# A nanobody against an HxlR-type helix-turn-helix protein

The target is an HTH hxlR-type domain-containing protein from Actinomycetota: MPPGTLAQRLVELERRYAVSILYASYEGCTRFNEFQQALGEIPPGTLVQRLVELERAGVLRREVRDARPPLVEYVLTGDGLRLRSVVDALAVWARA

The starting nanobody is: QVQLQESGGGLVQAGGSLRLSCAASGNTSGIFRMGWYRQAPGKEREFVASIIRAGFTDYADSVKGRFTISRDNAKNTVYLQMNSLKPEDTAVYYCAVEAYSLDSPPILTEYWGQGTQVTVSS

Structure prediction before any mutation:
């Protein structure tokens, strides 16, 4: 299965917490502790795995900021930003 | 595309307080994080505090309990209230924001202020 294909992206979005992580990304979360705070009860190892999976799907990109201490961020790619309308629609539906 | 203007730095005695401000102007709709970094002479620039659109804050351990970050969304302004200042807080303080740019494709872009000097005398 080619990396970044539709099938790969759909599988990664179907994992537990994947859409919630994206929603948190659109709310400004980029650092691990921010995702953990936003999602609450997600196990840390699961959060790590989901972030890696979303990066492999081409919706997030891991960046290391040159700061003291070094900061690791997971930021939306152009493809990840294009998913915002889908996640927003799910959020509107969920609030109704 | 985003311009940052810091203010509020100066000279203060140890134990004193200062309030830094940073106003963002230009295309501010893509900003999702605003924060402060500092750099003392001969040292690397270090993180101080940040606040994201969702309202979550983060602080360096060295300033927890003494500094408070906040934002005024209507003014696109971030504040750093610095209490119980120590000589080791002496540094140039830089405002920084992170935004997804309007370029196609959109990309993460950092914008930095010019810096404001904070000097804490003993």
């Amino acid at each position: 299965m080619p990396p970044g294909t539709l099938a790969q992206r759909l599988v990664e979005l179907e994992r537990r917490y994947a859409v919630s992580i994206l929603y948190a990304s659109y709310e400004g979360c980029t650092r691990f502790n921010e995702f953990q705070q936003a999602l609450g009860e997600i196990p840390p190892g699961t959060l790590v795995q989901r972030l890696v999976e979303l990066e492999r799907a081409g919706v997030l990109r891991r960046e290391v900021r040159d700061a003291r201490p070094p900061l690791v961020e997971y930021v939306l790619t152009g493809d990840g930003l294009r998913l915002r309308s889908v996640v927003d629609a799910l959020a509107v539906w969920a609030r109704a | 595309q985003v311009q940052l203007q810091e203010s509020g730095g100066g000279l203060v005695q140890a134990g004193g307080s200062l309030r830094l401000s940073c106003a963002a102007s230009g295309n501010t709709s893509g900003i999702f994080r605003m924060g402060w970094y500092r750099q003392a002479p001969g040292k690397e620039r270090e993180f101080v505090a940040s606040i994201i659109r969702a309202g979550f804050t983060d602080y360096a351990d060295s300033v927890k309990g003494r500094f408070t970050i906040s934002r005024d969304n209507a003014k696109n302004t971030v504040y750093l209230q610095m209490n119980s200042l120590k000589p080791e807080d002496t540094a140039v303080y830089y405002c920084a924001v992170e935004a997804y740019s309007l370029d196609s494709p959109p990309i993460l872009t950092e914008y930095w202020g010019q810096g404001t000097q904070v000097t804490v005398s003993s």

The site includes a target loop, Gly28 to Arg31, its flanking helices, and a strand leading through Val75 and Leu76 toward a helix bearing Leu81. The binder's CDR1 and CDR2 meet the loop region, while CDR3 lies along the strand and that last helix.

Every structure and binding outcome here is a computed prediction, with no assay behind it. Numbering is sequential along each chain, without an antibody scheme. Substitutions are always in the binder, and each round is compared with the reference, the best design so far.

## Round 1: Phe56Trp/Glu98Leu/Glu110Leu

Would Phe56Trp/Glu98Leu/Glu110Leu likely compromise the binder's hold on the target? Yes, the predicted hold weakens.

In the starting design, CDR2's Phe56 rests on target Cys29, Gln37 and Ala38, while CDR3's Glu98 and Glu110 form salt bridges with target Arg65. Leucine cannot pair with a charge, and tryptophan needs more room. The variant has no reliable pose, and the causes cannot be separated.

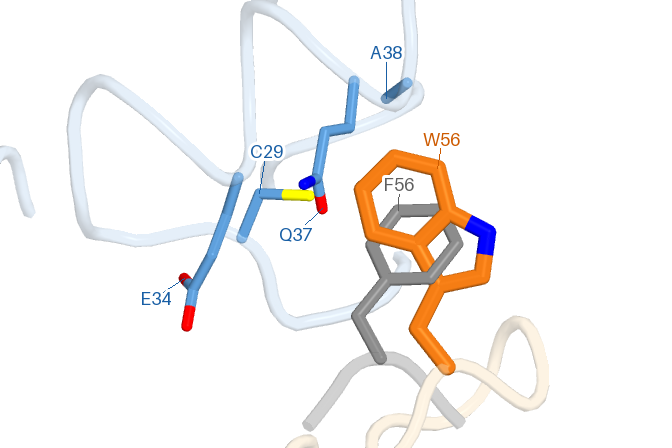
Phe56Trp near target Cys29, Glu34, Gln37 and Ala38, with the old side chain gray, the new one orange and target residues blue. These views use one predicted model apiece and draw its polar contacts as dashes; the discussion ignores those that don't recur across predictions.

## Round 2: Phe32Val/Asp58Tyr/Tyr100Asp

Does Phe32Val/Asp58Tyr/Tyr100Asp render the binder less effective? Yes, it is predicted to bind less well.

CDR1's Phe32 covers target Gly28 and Thr30, and CDR2's Asp58 grazes target Arg31. CDR3's Tyr100 lies against target Val75, Leu76 and Leu81, hydrogen bonding to the Leu76 backbone. Aspartate seems ill suited to that nonpolar patch, but with three changes and an uncertain pose, this is only a guess.

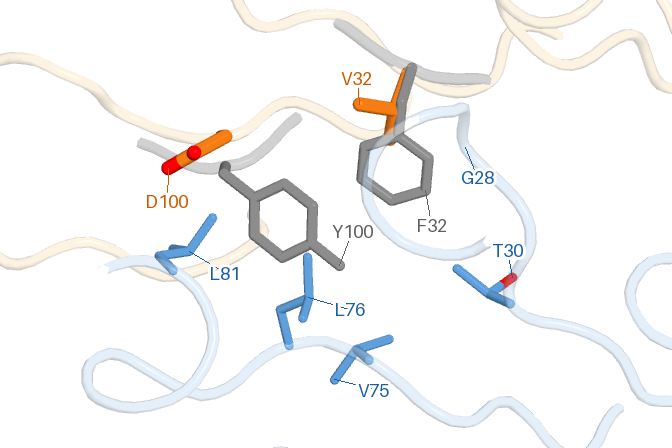
Tyr100Asp and Phe32Val, overlaid on the earlier pose, near target Gly28, Thr30, Val75, Leu76 and Leu81.

## Round 3: Arg33Lys/Arg53Trp/Glu110Leu

Can you tell whether Arg33Lys/Arg53Trp/Glu110Leu damages the interface? Yes, predicted binding suffers.

CDR1's Arg33 hydrogen bonds to target Thr30 and pairs with Glu34 and Glu73, while CDR2's Arg53 bonds to the target's Tyr26 backbone. Lysine and tryptophan lack arginine's broad fan of hydrogen-bond donors, and Leu110 removes a partner for target Arg65. No dependable pose emerges to single out a cause.

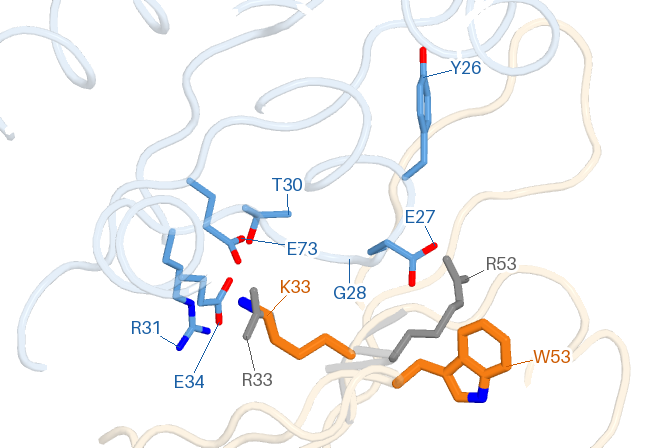
Arg53Trp and Arg33Lys, overlaid on the earlier pose, near target Tyr26, Thr30, Glu34 and Glu73.

## Round 4: Pro106Tyr

Would Pro106Tyr likely loosen the binder's hold? Unlikely; the predicted hold tightens greatly, and this variant becomes the reference.

Pro106, in CDR3, sits against target Gly78 and Leu81. Tyr106 only brushes target Arg61, but the binder's Leu102 now takes over the Gly78 and Leu81 patch. Removing proline's backbone constraint may let the loop rearrange and present a better nonpolar side chain there.

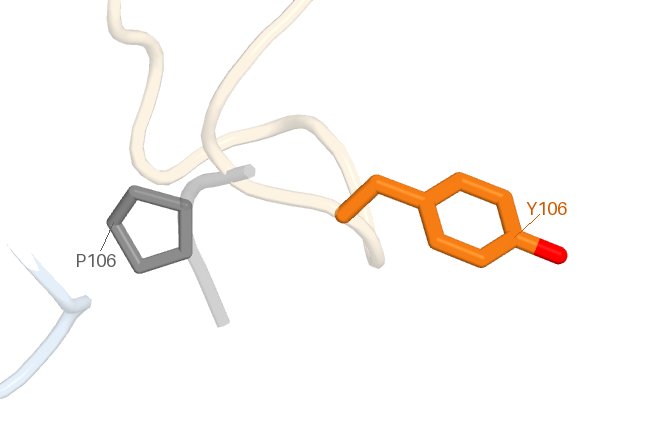
Pro106Tyr, with the old binder overlaid on the new pose and no target residue close enough to draw.

## Round 5: Arg53Lys

Does Arg53Lys make the binder less effective? Yes, far less effective in the prediction.

Lys53 keeps arginine's hydrogen bond to the target's Tyr26 backbone and its contact with Glu27. It lies near the like-charged target Arg84, but so does Arg53 in the starting design. The contacts therefore do not explain so large a loss.

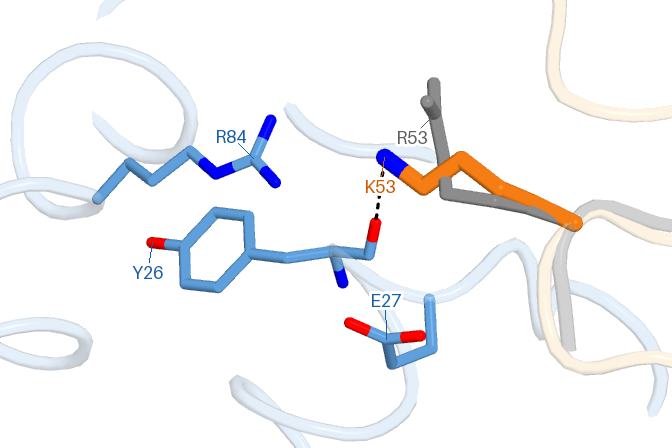
Arg53Lys near target Tyr26, Glu27 and Arg84.

## Round 6: Glu98Arg

Can you tell whether Glu98Arg harms the interface? It likely benefits binding, and the variant becomes the reference.

Glu98 pairs with target Arg65 but sits close to the like-charged Glu73. Arg98 instead forms salt bridges with target Glu63 and Glu73 and lies against Arg65. Satisfying those acids apparently outweighs having a positive neighbor.

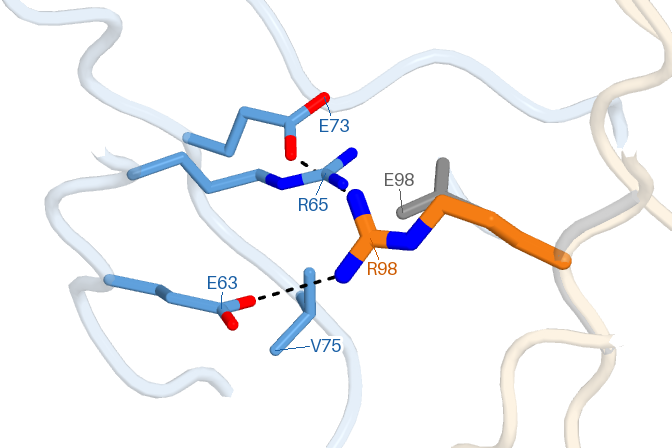
Glu98Arg near target Glu63, Arg65, Glu73 and Val75.

## Round 7: Leu108Thr

Would Leu108Thr likely compromise the hold? Unlikely; the predicted hold stays about the same, and the reference is unchanged.

Both side chains at this CDR3 position touch target Val75. Threonine's methyl group may supply all the nonpolar surface that this contact needs.

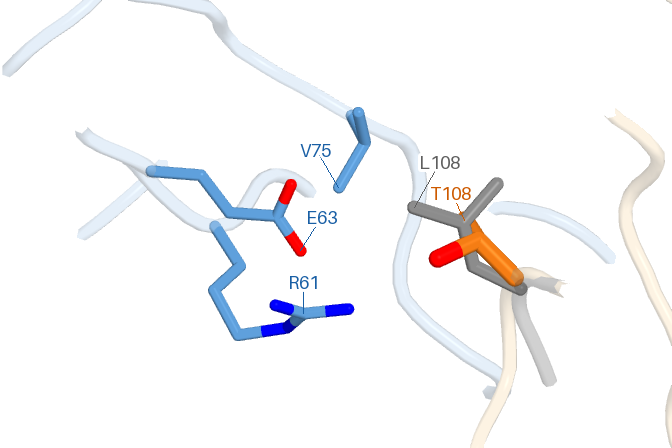
Leu108Thr near target Arg61, Glu63 and Val75.

## Round 8: Arg33Pro/Arg98Asn/Leu108Ile

Does Arg33Pro/Arg98Asn/Leu108Ile render the binder less effective? Yes, predicted binding is far poorer.

The variant cannot be placed on the target with confidence. It lacks the arginines that pair with target Glu34, Glu63 and Glu73, which seems more serious than isoleucine at the Val75 contact, although this round isolates none of the changes.

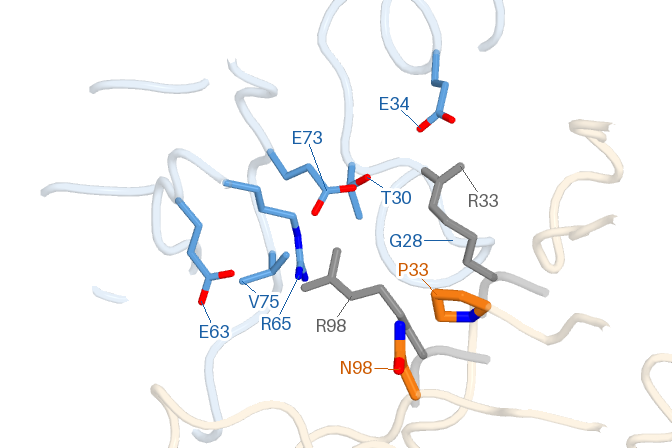
Arg33Pro and Arg98Asn near target Thr30, Glu34, Glu63, Arg65 and Glu73.

## Round 9: Ile31Phe

Can you tell whether Ile31Phe damages the interface? Yes, binding likely suffers.

Neither side chain at this CDR1 position makes lasting contact with the target, so the effect appears indirect. Binder Ser29 and Arg53 gain hydrogen bonds to target Arg84 and Glu27, respectively. However, Arg53 loses its bond to target Tyr26, Phe32 leaves target Thr30, and Tyr100 leaves target Val75.

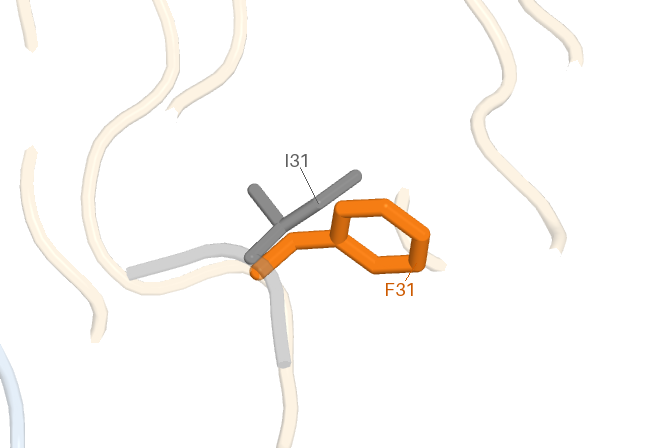
Ile31Phe, with no target residue close enough to draw.

## Round 10: Ile52Gln

Would Ile52Gln likely weaken the binder's hold? Yes, the predicted hold is much weaker.

Ile52, in CDR2, nestles against target Gly28, Cys29 and Glu34, which glutamine merely skims. Binder Phe32, Ala54 and Phe56 also lose contacts. A flexible, polar side chain probably fails to seat this part of the binder on the target loop.

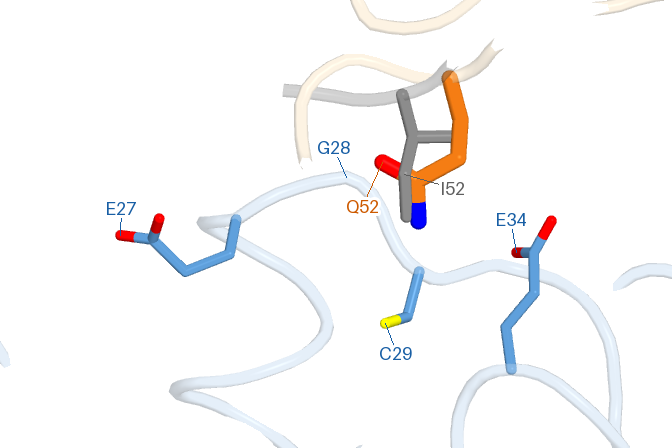
Ile52Gln near target Glu27, Gly28, Cys29 and Glu34.

## Round 11: Phe56Pro

Does Phe56Pro leave the binder less effective? Yes, by a large predicted margin.

The reference's Phe56 spreads across target Cys29, Glu34, Gln37 and Ala38, whereas proline only grazes Gln37. Its small ring probably cannot cover this surface, and it may also strain CDR2.

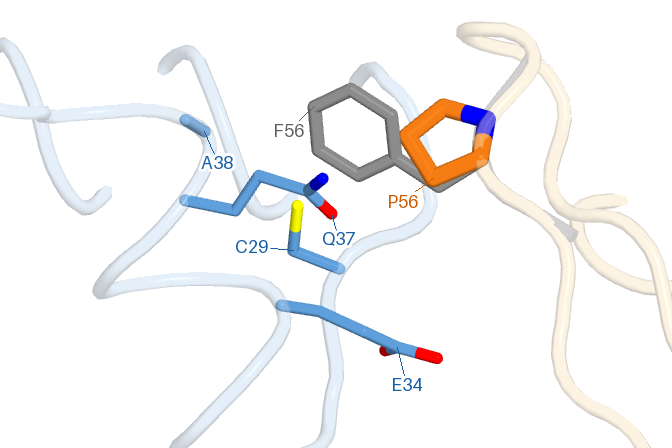
Phe56Pro near target Cys29, Glu34, Gln37 and Ala38.

## Round 12: Phe56Trp

Can you tell whether Phe56Trp alone damages the interface? Yes, predicted binding suffers badly.

Tryptophan loses phenylalanine's contacts with target Cys29 and Ala38 and only lightly meets Glu34 and Gln37. With both a smaller and a larger ring faring poorly, the surface seems to favor phenylalanine's particular size and shape.

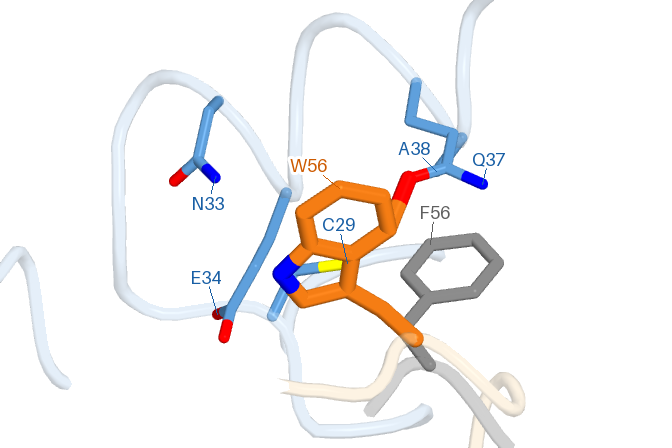
Phe56Trp near target Cys29, Asn33, Glu34, Gln37 and Ala38.

## Round 13: Ile52Leu

Would Ile52Leu likely compromise the hold? Yes, the modelled hold is far weaker.

Leucine still touches target Gly28, Cys29 and Glu34. Next door, however, binder Arg53 and Ala54 come away from target Glu27, and Ala54 loses its backbone hydrogen bond there. Moving the side chain's branch point outward may displace the CDR2 tip.

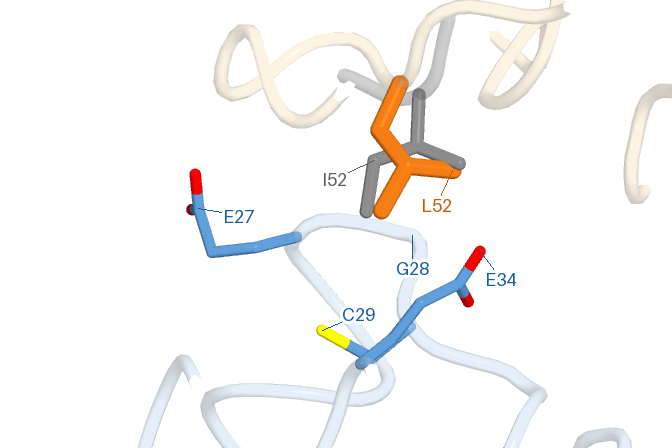
Ile52Leu near target Glu27, Gly28, Cys29 and Glu34.

## Round 14: Arg33Pro/Ile52Pro/Asp58Thr

Does Arg33Pro/Ile52Pro/Asp58Thr render the binder less effective? Yes, it is expected to be far less effective.

These changes remove Arg33's polar network, Ile52's fit against the target loop, and the salt bridge that Asp58 makes with target Arg31 in the reference. Prolines may also distort the backbone. No trustworthy pose results, and the blame cannot be divided.

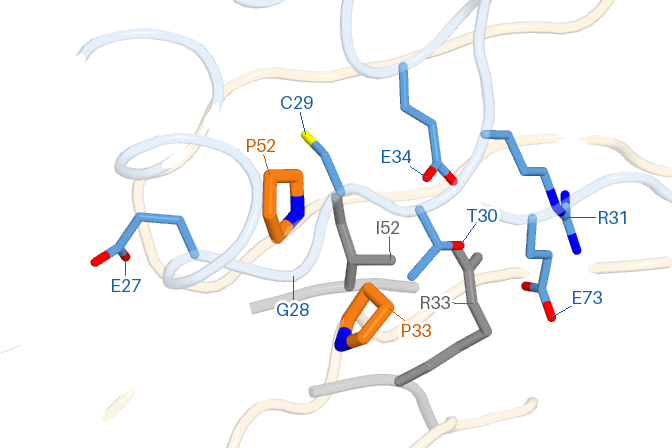
Arg33Pro and Ile52Pro near target Gly28, Cys29, Thr30, Arg31, Glu34 and Glu73.

## Round 15: Tyr100Trp

Can you tell whether Tyr100Trp harms the interface? Yes, binding likely suffers.

Tryptophan keeps contact with target Leu76 and Leu81 and reaches Tyr26, but gives up Val75 and the hydrogen bond to the Leu76 backbone. Tyrosine's combination of ring and hydroxyl seems the better match. A salt bridge gained between framework Glu44 and target Arg68 apparently does not compensate.

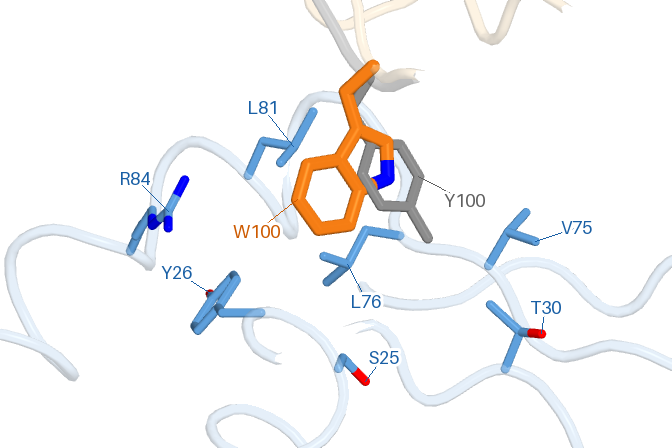
Tyr100Trp near target Tyr26, Val75, Leu76 and Leu81.

## Round 16: Ile107Leu

Would Ile107Leu likely loosen the hold? Unlikely; the predicted hold is about the same, and the reference stands.

Ile107, in CDR3, touches target Gly78, and leucine adds Thr77 with no clear benefit. This position seems less particular about branching than position 52.

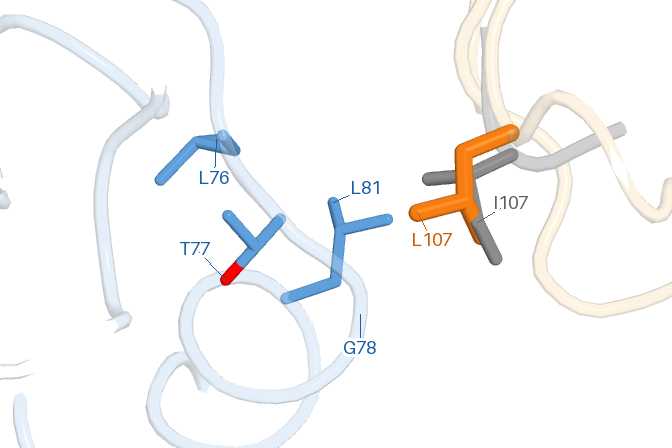
Ile107Leu near target Leu76, Thr77, Gly78 and Leu81.

## Round 17: Ile31Phe/Leu108Thr/Thr109Val

Does Ile31Phe/Leu108Thr/Thr109Val make the binder less effective? No, it is predicted to be more effective and becomes the reference.

Thr108 keeps the contact with target Val75, while neither position 31 nor 109 steadily touches the target, before or after. Binder Tyr106 gains a backbone hydrogen bond with target Arg61 and Ile107 reaches target Thr77, although Phe32 leaves target Gly28, suggesting that the loops settle differently. Separately, Ile31Phe is unfavorable and Leu108Thr neutral. Thr109Val is never tried alone, so the credit belongs to the combination.

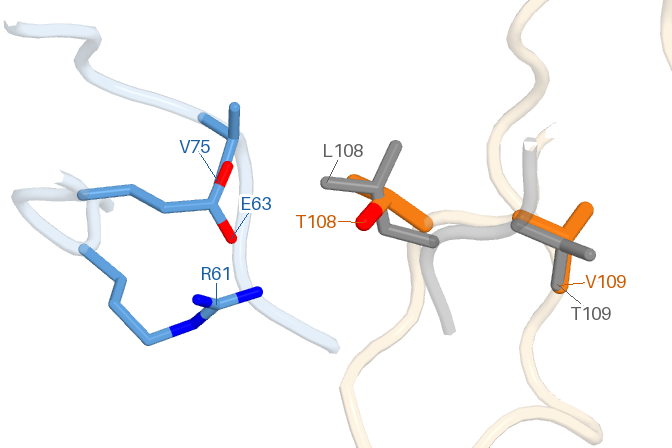
Leu108Thr and Thr109Val near target Arg61, Glu63 and Val75.

## Round 18: Ile52Thr

Can you tell whether Ile52Thr damages the interface? Yes, predicted binding declines.

Threonine keeps target Gly28 but loses Cys29 and Glu34. Binder Arg33 also stops resting on target Arg31, and Arg53 loses its bond to target Tyr26. Threonine branches like isoleucine but is shorter and more polar, so the site probably needs both the shape and the nonpolar bulk.

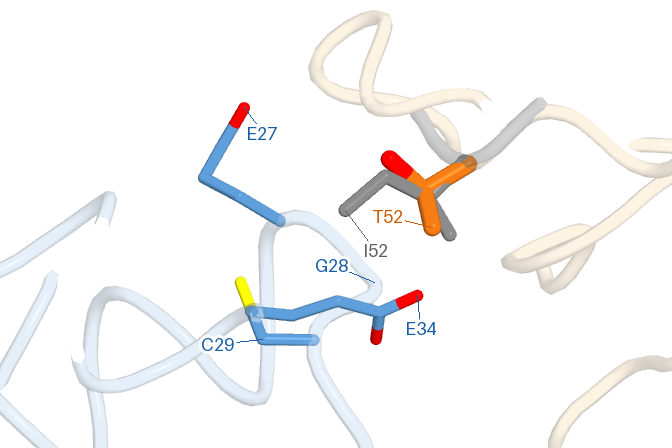
Ile52Thr near target Glu27, Gly28, Cys29 and Glu34.

## Round 19: Arg33His

Would Arg33His likely compromise the hold? Yes, the predicted hold weakens.

The reference's Arg33 bonds to target Thr30, lies against Arg31 and pairs with Glu34. Histidine, shorter and mostly uncharged, makes no lasting contact, and binder Arg53 loses its bond to target Tyr26. Reach and charge both appear to matter.

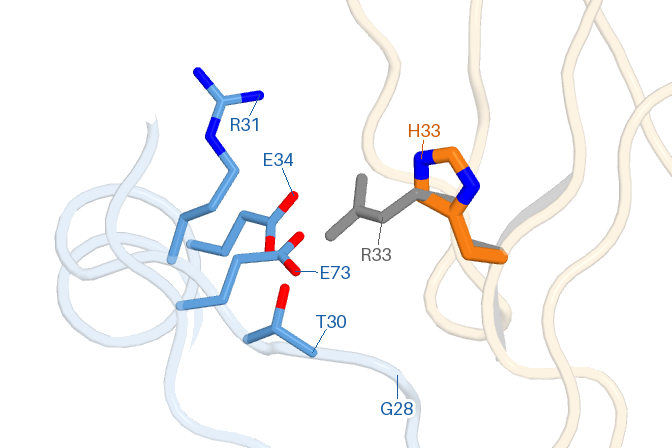
Arg33His near target Gly28, Thr30, Arg31, Glu34 and Glu73.

## The best design and what the target favors

The best design comes from round 17 and carries Ile31Phe/Glu98Arg/Pro106Tyr/Leu108Thr/Thr109Val. Its modelled interface is confident, and it is predicted to bind far better than the starting nanobody.

Its sequence is: QVQLQESGGGLVQAGGSLRLSCAASGNTSGFFRMGWYRQAPGKEREFVASIIRAGFTDYADSVKGRFTISRDNAKNTVYLQMNSLKPEDTAVYYCAVRAYSLDSPYITVEYWGQGTQVTVSS

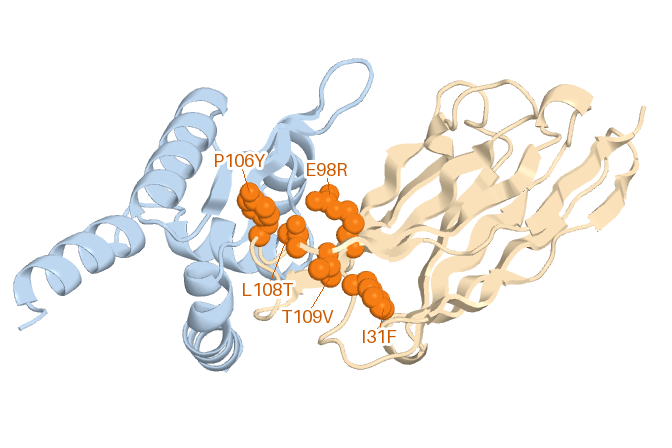
The final complex, with the target pale blue, the binder pale orange and side chains that differ from the start as orange spheres.

Around the target's Glu27 to Ala38 stretch, the predictions favor an exact fit: long, charged Arg33 reaching Thr30 and Glu34, branched, nonpolar Ile52 against Gly28 and Cys29, Arg53 at the Tyr26 backbone, and Phe56 across Gln37 and Ala38. Binder Asp58 complements target Arg31, though it is never varied alone.

Along CDR3, they favor Arg98 facing target Glu63 and Glu73, with Glu110 paired to target Arg65. The nonpolar surface from target Val75 to Leu81 is best served by Tyr100, with its hydrogen bond to the Leu76 backbone, and by Leu102, which moves in when tyrosine replaces Pro106. Positions 107 and 108 tolerate the modest changes tried there singly.

The predictions argue against tryptophan at 56 or 100, proline at 56, and shorter side chains at 33. Even the seemingly conservative Ile52Leu and Arg53Lys carry large predicted costs, so chemical similarity is a poor guide at this target's central loop.